Designing a nanobody against a TIGR04076 family protein

The site on this bacterial TIGR04076 family protein posed a problem of mixed chemistry. Built mostly from loops, it set acidic and basic side chains among prolines, leucine and aromatic rings, so a binder had to cover nonpolar surface without stranding the charges beside it.

Target sequence: MMAKVRITVVKRPVHEDLIDAYINKERYPDGFGRCPLWDEKKEFIVENWPDEPADFPCDWAWTDIQRDVAMLLFGANPPWMARPGTAISCCSDGFRPVSFLLERIEE

Starting nanobody: QVQLVESGGGLVRTGGSLRLSCAASGSTSGIWLWKWYRQAPGLQREWIATIVRRGGASYASSVEGRFTGSRENEETVYLYLNNLEPEDTAVYYCEVVDHFRSKTYWGQGTQVTVSS

The two are predicted to dock like this:
Amino acid sequence: MMAKVRITVVKRPVHEDLIDAYINKERYPDGFGRCPLWDEKKEFIVENWPDEPADFPCDWAWTDIQRDVAMLLFGANPPWMARPGTAISCCSDGFRPVSFLLERIEE
Amino acid sequence: QVQLVESGGGLVRTGGSLRLSCAASGSTSGIWLWKWYRQAPGLQREWIATIVRRGGASYASSVEGRFTGSRENEETVYLYLNNLEPEDTAVYYCEVVDHFRSKTYWGQGTQVTVSS
């Protein structure tokens, strides 16, 4: 495999209605804000799939998105994307799912 | 629910080195990453490094190549300050980010003073 994948954080939604309805308010009296793991660095390069980038801040998000990384590296071009070699993926945090743009790039 | 104590600051000459520590206690199982900041008198707090759970690190350009962050264990990280300059004089703070709680915790800071 000669290609790499760039991971870019493109959106950090907050489902305030779900938080208001279902959060443990004793433990989280101030609620949840958007996921704080991505404030200073939003772009990462997958050098050697299946290896997680060394400074990637969330192993759970990696687990959620790495199959989409692999799909792109194996040559897929999802037909719902405007550009070939791209995909939108997200982490499985049901209150605050972070959205990632995945891009196959040439070395 | 997480308490942080920074230590290792002090007075050092230009070109010197220090090792700062950030020790976490309390409910530490949800810690996802550690950040280091510094604040000089009259300036805004500046991000300088992030250390992720697996031990990798990223740095602000102002300190890259001179400062190194490392994780000792699940509750303790270090920041190695090398080739210190008077402009590095500041109070250094660590922050712990708890992904599941959407909450961050801060220590009280440790003073680093670099003399010429």
């Amino acid at each position: 495999m000669m290609a790499k994948v760039r991971i870019t954080v493109v959106k950090r939604p907050v489902h305030e209605d779900l938080i208001d309805a279902y959060i443990n308010k004793e433990r989280y009296p101030d609620g949840f804000g958007r996921c704080p793991l991505w404030d200073e660095k939003k772009e990462f390069i997958v050098e050697n799939w299946p290896d997680e980038p060394a400074d990637f801040p969330c192993d759970w998000a990696w687990t959620d998105i790495q199959r989409d990384v692999a799909m792109l590296l194996f040559g897929a071009n999802p037909p719902w994307m405007a550009r070939p070699g791209t995909a939108i993926s997200c982490c499985s945090d049901g209150f605050r799912p972070v959205s990632f743009l995945l891009e196959r790039i040439e070395e | 629910q997480v308490q942080l104590v920074e230590s290792g600051g002090g007075l050092v000459r230009t070109g010197g080195s220090l090792r700062l520590s950030c020790a976490a206690s309390g409910s530490t199982s949800g810690i996802w990453l550690w950040k280091w900041y510094r604040q000089a008198p009259g300036l805004q707090r500046e991000w300088i490094a992030t250390i992720v759970r697996r031990g990798g690190a990223s740095y602000a350009s102002s300190v890259e190549g001179r400062f190194t962050g490392s994780r000792e264990n699940e509750e303790t990280v270090y920041l190695y300050l090398n080739n210190l300059e008077p402009e590095d004089t500041a109070v250094y703070y660590c922050e712990v980010v708890d992904h599941f709680r959407s909450k961050t915790y801060w220590g009280q800071g440790t003073q680093v003073t670099v003399s010429s």

Residues are numbered sequentially along each chain, not by an antibody convention. All structures and binding outcomes here were computed, not measured. Each candidate carried mutations made in the parent sequence, the leading binder at that point, and was compared with it.

1. H99M changed a CDR3 histidine whose backbone hydrogen-bonded to target R96. The mutation was expected to raise affinity. Methionine packed against target P36 and L37, while binder F100 lost contact with target W60. A flexible, nonpolar side chain probably suited this proline and leucine patch better than imidazole. The candidate became the parent sequence.

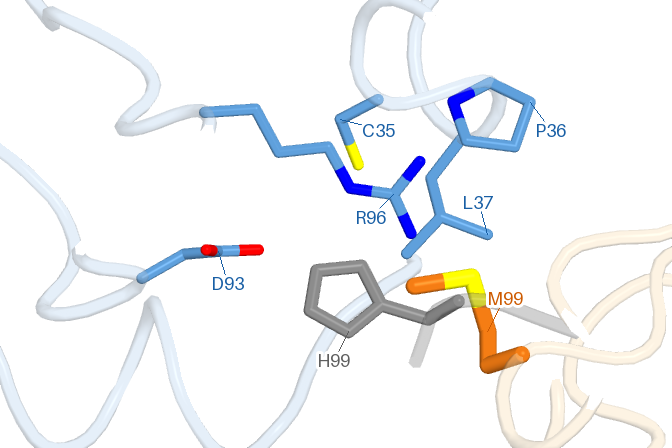
H99M near target P36, L37 and R96, with the old side chain gray, the new one orange and target residues blue. Only one of the repeated predictions is pictured each time, with dashes for its possible hydrogen bonds; some don't hold up in repeat predictions, and the text doesn't count them.

2. L33Y replaced a CDR1 leucine that lay against target L37 and P57. Per the model, it probably lowered affinity greatly. Tyrosine hydrogen-bonded to the backbone of target P36 and L37 but no longer touched P57, and binder M99 left P36. The new polar bonds apparently could not repay the disturbed packing.

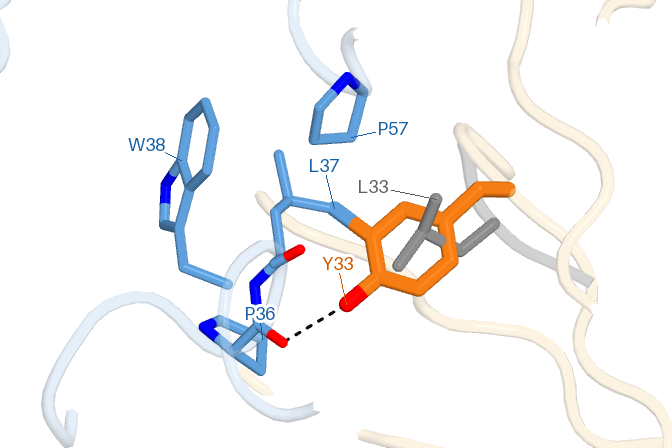
L33Y beside target P36, L37 and P57.

3. R54Y removed a CDR2 arginine that rested on target E52 and hydrogen-bonded to the P53 backbone. Predicted binding was sharply reduced. Tyrosine kept neither interaction and lay against target D59 instead. A neutral ring was presumably a poor substitute for a cation in such acidic surroundings.

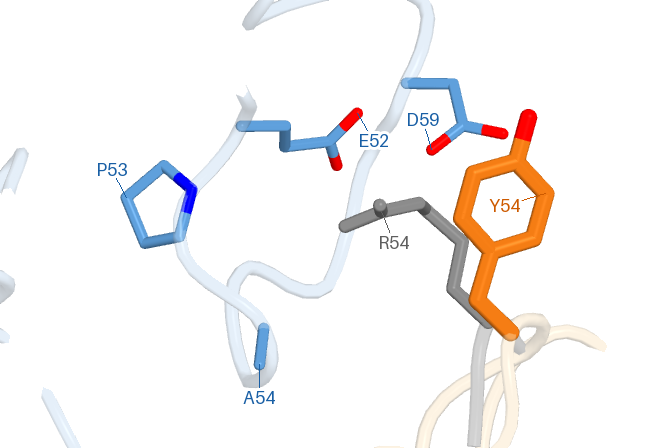
R54Y among target E52, P53 and D59.

4. S102W enlarged a CDR3 serine that touched target Y28 and F32. With this mutation, the binder was predicted to bind less well. Tryptophan kept those neighbors and also reached target I23, F95 and R96. The wider contact did not explain the decline.

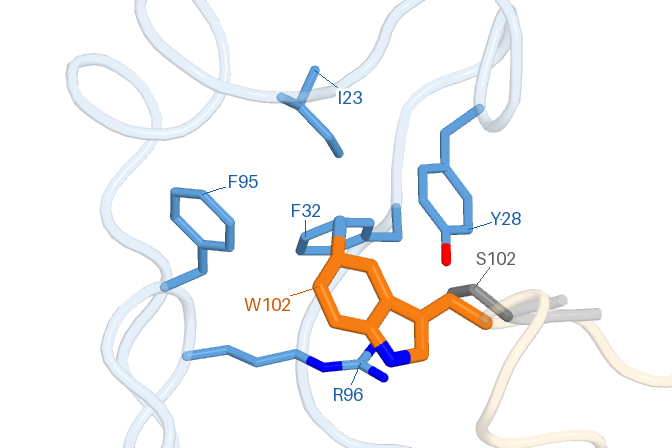
S102W with target I23, Y28, F32, F95 and R96.

5. L33V/A57N shortened the leucine on target L37 and P57 and replaced a CDR2 alanine that grazed target D55. The pair was expected to lower affinity greatly. Valine retained both partners and asparagine found no lasting one, while binder W32 and M99 lost target L37 and P36, respectively. Neighboring packing may have loosened, though neither mutation could be singled out.

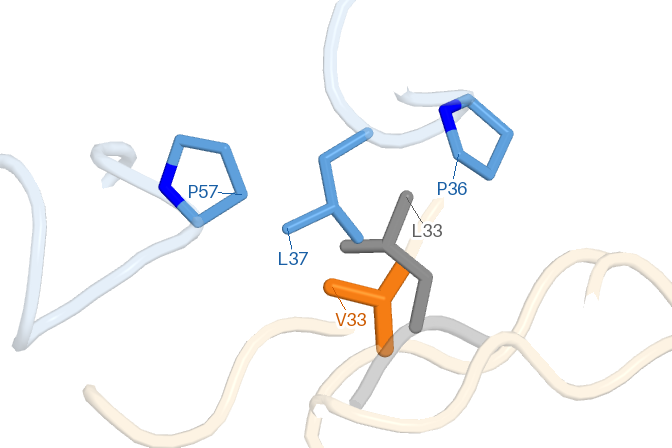
L33V beside target P36, L37 and P57.

6. G56L/S102N altered a CDR2 glycine that skimmed target A54 and the serine on target Y28 and F32. Per the model, affinity probably fell steeply. Leucine packed on A54, but asparagine kept only F32. Binder M99 lost target P36 and binder F100 lost its backbone bond to Y28, suggesting a less well seated CDR3.

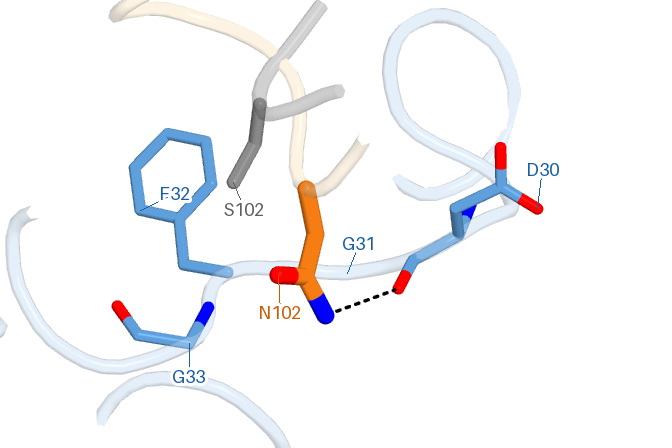
S102N near target G31, F32 and G33, with the old binder laid onto the new pose.

7. V52I added a methylene group to a CDR2 valine set against target D55 and P57. Computed binding was greatly reduced. Isoleucine kept both contacts, but binder L33 lost P57. The fit around this proline may have been too close to tolerate even a small addition.

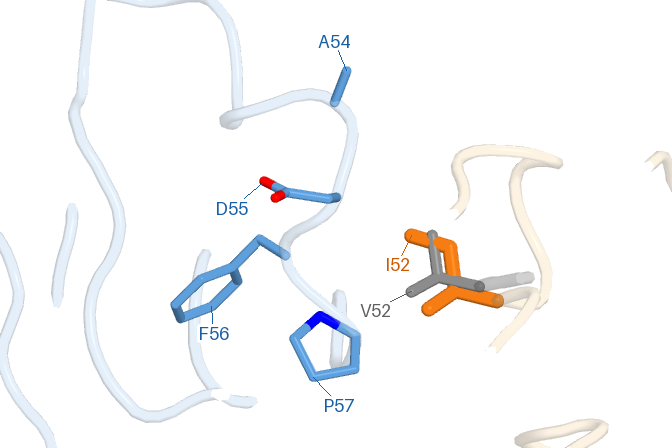
V52I beside target D55, F56 and P57.

8. V52K put a positive charge in place of the same valine on target D55 and P57. The binder was predicted to bind far worse. Lysine formed salt bridges with target E52 and D59, but the pose shifted. Binder K35 and W47 no longer packed on target E40, and binder E95 came near that like charge. The local attraction seemed to cost the wider fit.

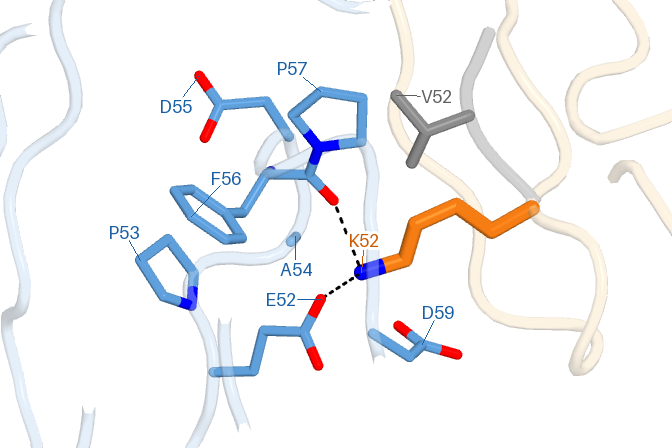
V52K among target E52, F56, P57 and D59.

9. V52F/R54I replaced both the valine on target D55 and P57 and the arginine on target E52 and P53. The pair was expected to lower affinity drastically. No reliable pose emerged, so new contacts could not be assigned. Crowding and the lost charge were both plausible causes.

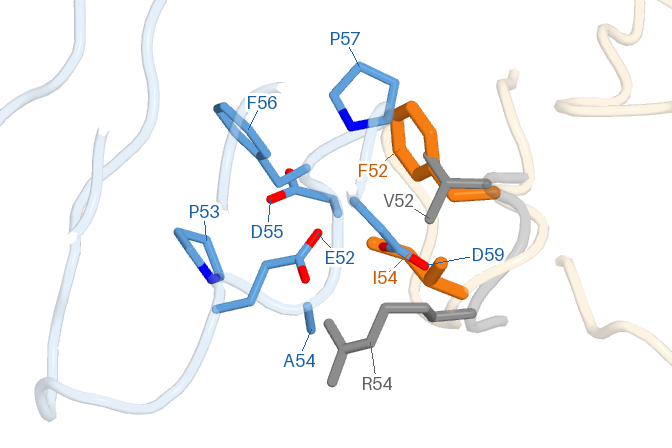
V52F/R54I laid onto the earlier design's pose, near target E52, D55 and P57.

10. W32F/R54S changed a CDR1 tryptophan lying on target L37 and C58, together with the arginine on target E52 and P53. Per the model, the pair probably lowered affinity. Phenylalanine kept the tryptophan's partners and added target W60, and serine hydrogen-bonded to E52. However, the P53 bond and packing on target E40 and P36 disappeared, which may have outweighed the gains.

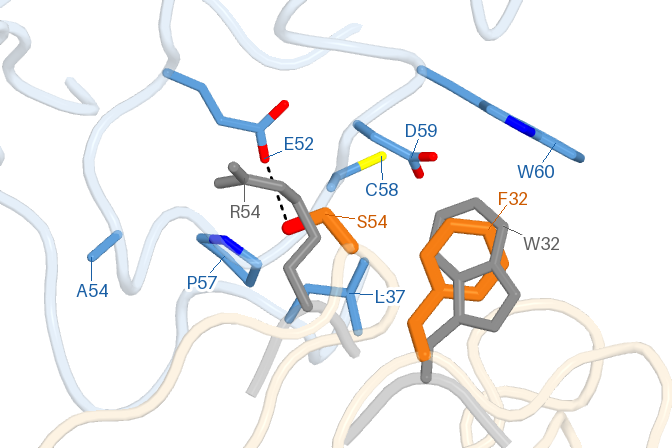
W32F/R54S with target L37, E52, C58 and W60.

11. L33P/S102A exchanged the leucine on target L37 and P57 and the serine on target Y28 and F32. Predicted binding was much reduced. Alanine preserved the serine's contacts, whereas proline reached only L37, which binder W32 no longer touched. Proline may have distorted CDR1, although its effect was not isolated.

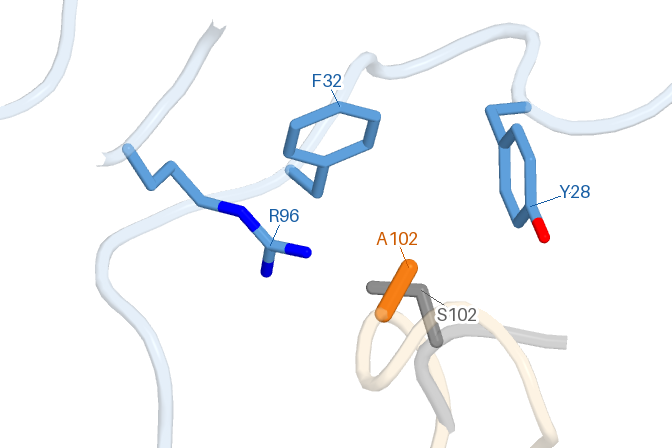
S102A beside target Y28, F32 and R96.

12. L33F/F100N replaced the leucine on target L37 and P57 and a CDR3 phenylalanine whose backbone bonded to target Y28. The binder was predicted to bind far less well. The complex could not be modelled with confidence, leaving the cause open, though a ring at position 33 may again have fitted poorly.

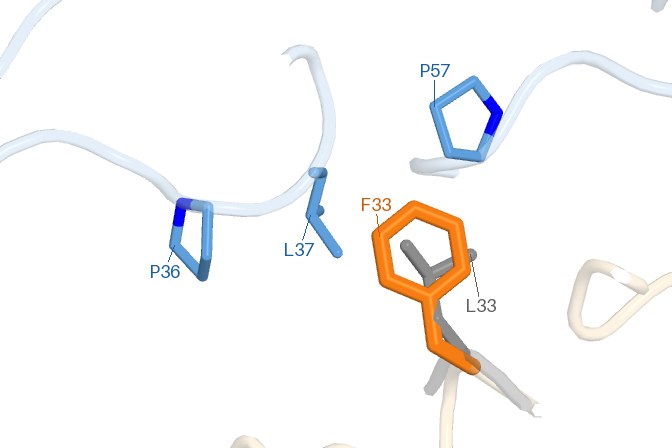
L33F near target P36, L37 and P57.

13. F100L/S102D changed that phenylalanine, with its backbone bond to target Y28, and the serine on target Y28 and F32. The pair was expected to raise affinity. The leucine backbone bonded to target R27 as well as Y28. Aspartate kept the serine's packing, hydrogen-bonded to the target G33 backbone and formed a salt bridge with target R96, while binder K103 paired with target D30. This polar network offered a likely reason, though the mutations were not tested separately. The candidate became the parent sequence.

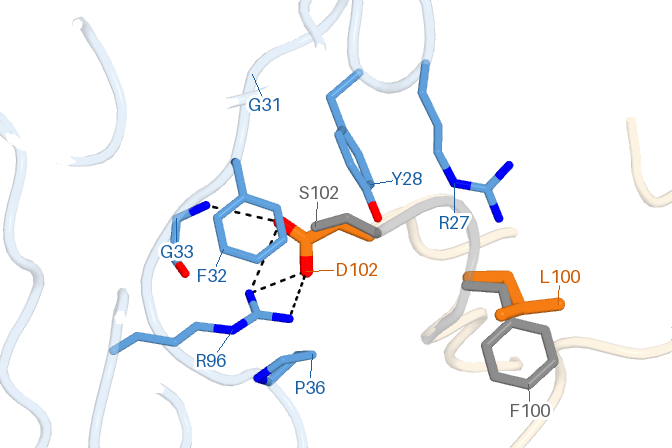
F100L/S102D with target R27, Y28, F32, G33 and R96.

14. A57V/L100D replaced the alanine at the edge of target D55 and the leucine whose backbone bonded to target R27 and Y28. Per the model, the pair probably boosted affinity. Valine still only brushed D55, and aspartate kept just the backbone bond to R27. These contacts did not explain the gain, although a negative charge near that arginine may have helped. Both mutations entered the parent sequence.

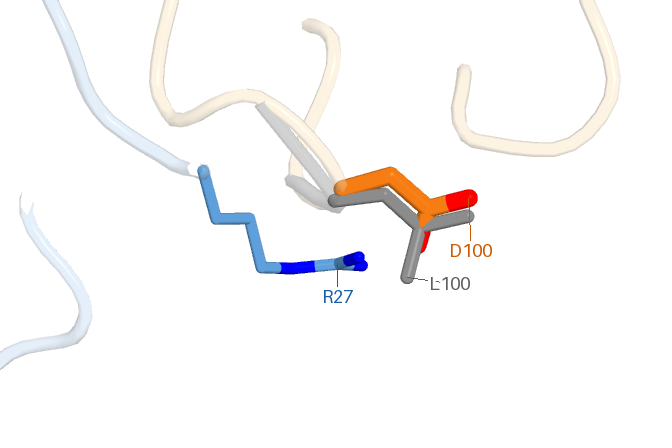
L100D beside target R27.

15. L33K/D102W removed the leucine on target L37 and P57 and the aspartate that engaged target Y28, F32, G33 and R96. Computed binding was severely reduced. No dependable pose was found. Placing a charge on a nonpolar patch and removing a salt bridge could each have contributed.

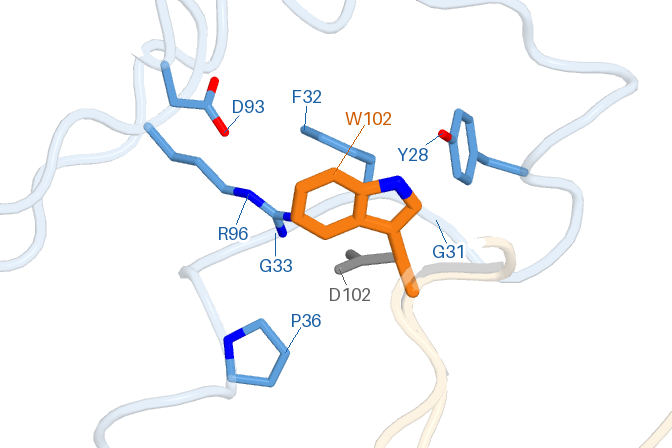
D102W laid onto the earlier design's pose, near target Y28, F32, G33 and R96.

16. R101V replaced a CDR3 arginine that made only glancing contact with target Y28. The binder was predicted to bind about equally well. Valine merely skirted target R27 and Y28, suggesting that this side chain contributed little. The parent sequence kept its arginine.

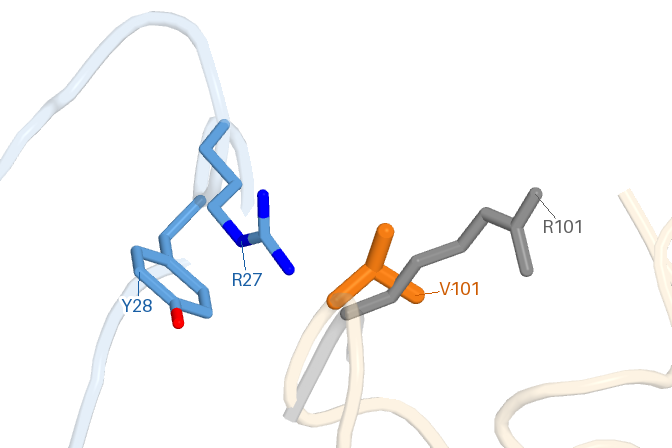
R101V near target R27 and Y28.

17. W32V/K35N shortened the tryptophan on target L37 and C58 and a CDR1 lysine resting on target E40. The pair was expected to lower affinity. Valine touched only L37, and asparagine had no stable partner. Binder L33 also lost target P57, and binder R54 lost its salt bridge to target E52. The smaller side chains probably left the surface less well covered.

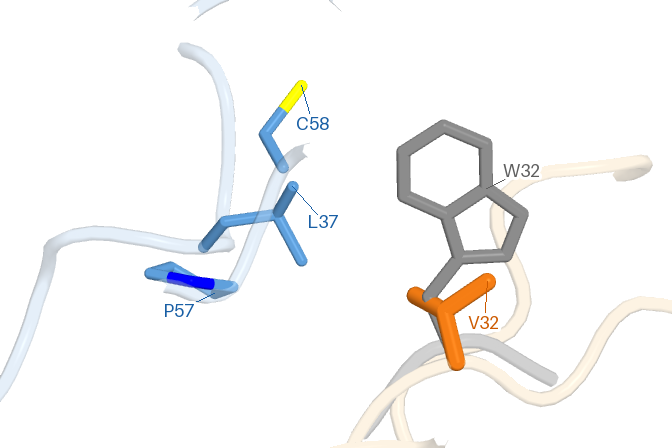
W32V with target L37, P57 and C58.

18. L33F/D100G exchanged the leucine on target L37 and P57 and the aspartate whose backbone bonded to target R27. Per the model, affinity probably dropped greatly. Both new residues kept those contacts, and only the packing of binder Y37 on target E40 was lost. So small a change in contacts left the large decline unexplained.

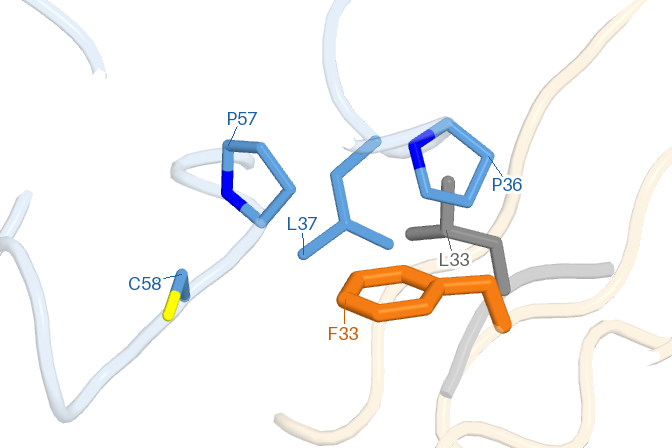
L33F among target P36, L37, P57 and C58.

The best design was candidate 14, which carried A57V/H99M/F100D/S102D relative to the starting nanobody and was predicted to bind far better than it, with a confidently modelled interface.

Final sequence: QVQLVESGGGLVRTGGSLRLSCAASGSTSGIWLWKWYRQAPGLQREWIATIVRRGGVSYASSVEGRFTGSRENEETVYLYLNNLEPEDTAVYYCEVVDMDRDKTYWGQGTQVTVSS

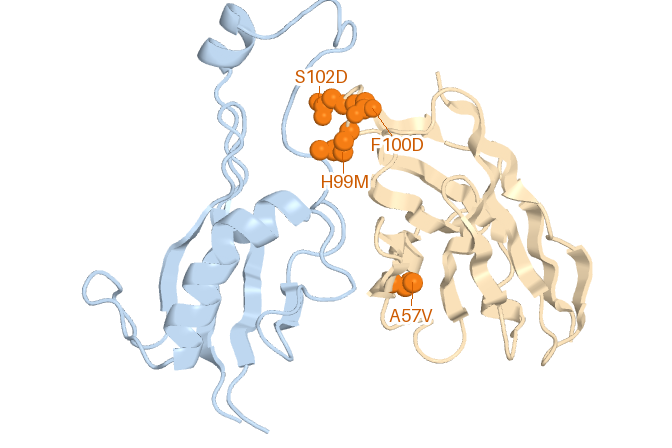
The final complex, with the target pale blue, the binder pale orange and side chains that differ from the start as orange spheres.

The predictions favored close nonpolar packing over target P36, L37, P57 and C58, supplied by binder W32, L33, V52, V97 and M99. Methionine at 99 was the only gain traced to a single mutation. Leucine at 33 and valine at 52 appeared especially sensitive, since every candidate that altered either fared far worse, although many carried a second mutation.

Around this core, the predictions favored matched polar groups: binder R54 against target E52 and the P53 backbone, a small acid at binder 102 facing target R96 and G33, and binder K103 opposite target D30. Binder K35 and the framework aromatics Y37 and W47 covered target E40. Position 100 bonded through its backbone and accepted aspartate, while position 101 tolerated valine. The changes to avoid were a larger side chain at 52, any of the tested replacements for leucine at 33, loss of the arginine at 54, and tryptophan at 102. Added contacts, even salt bridges, brought no predicted benefit when they came at the expense of the wider fit.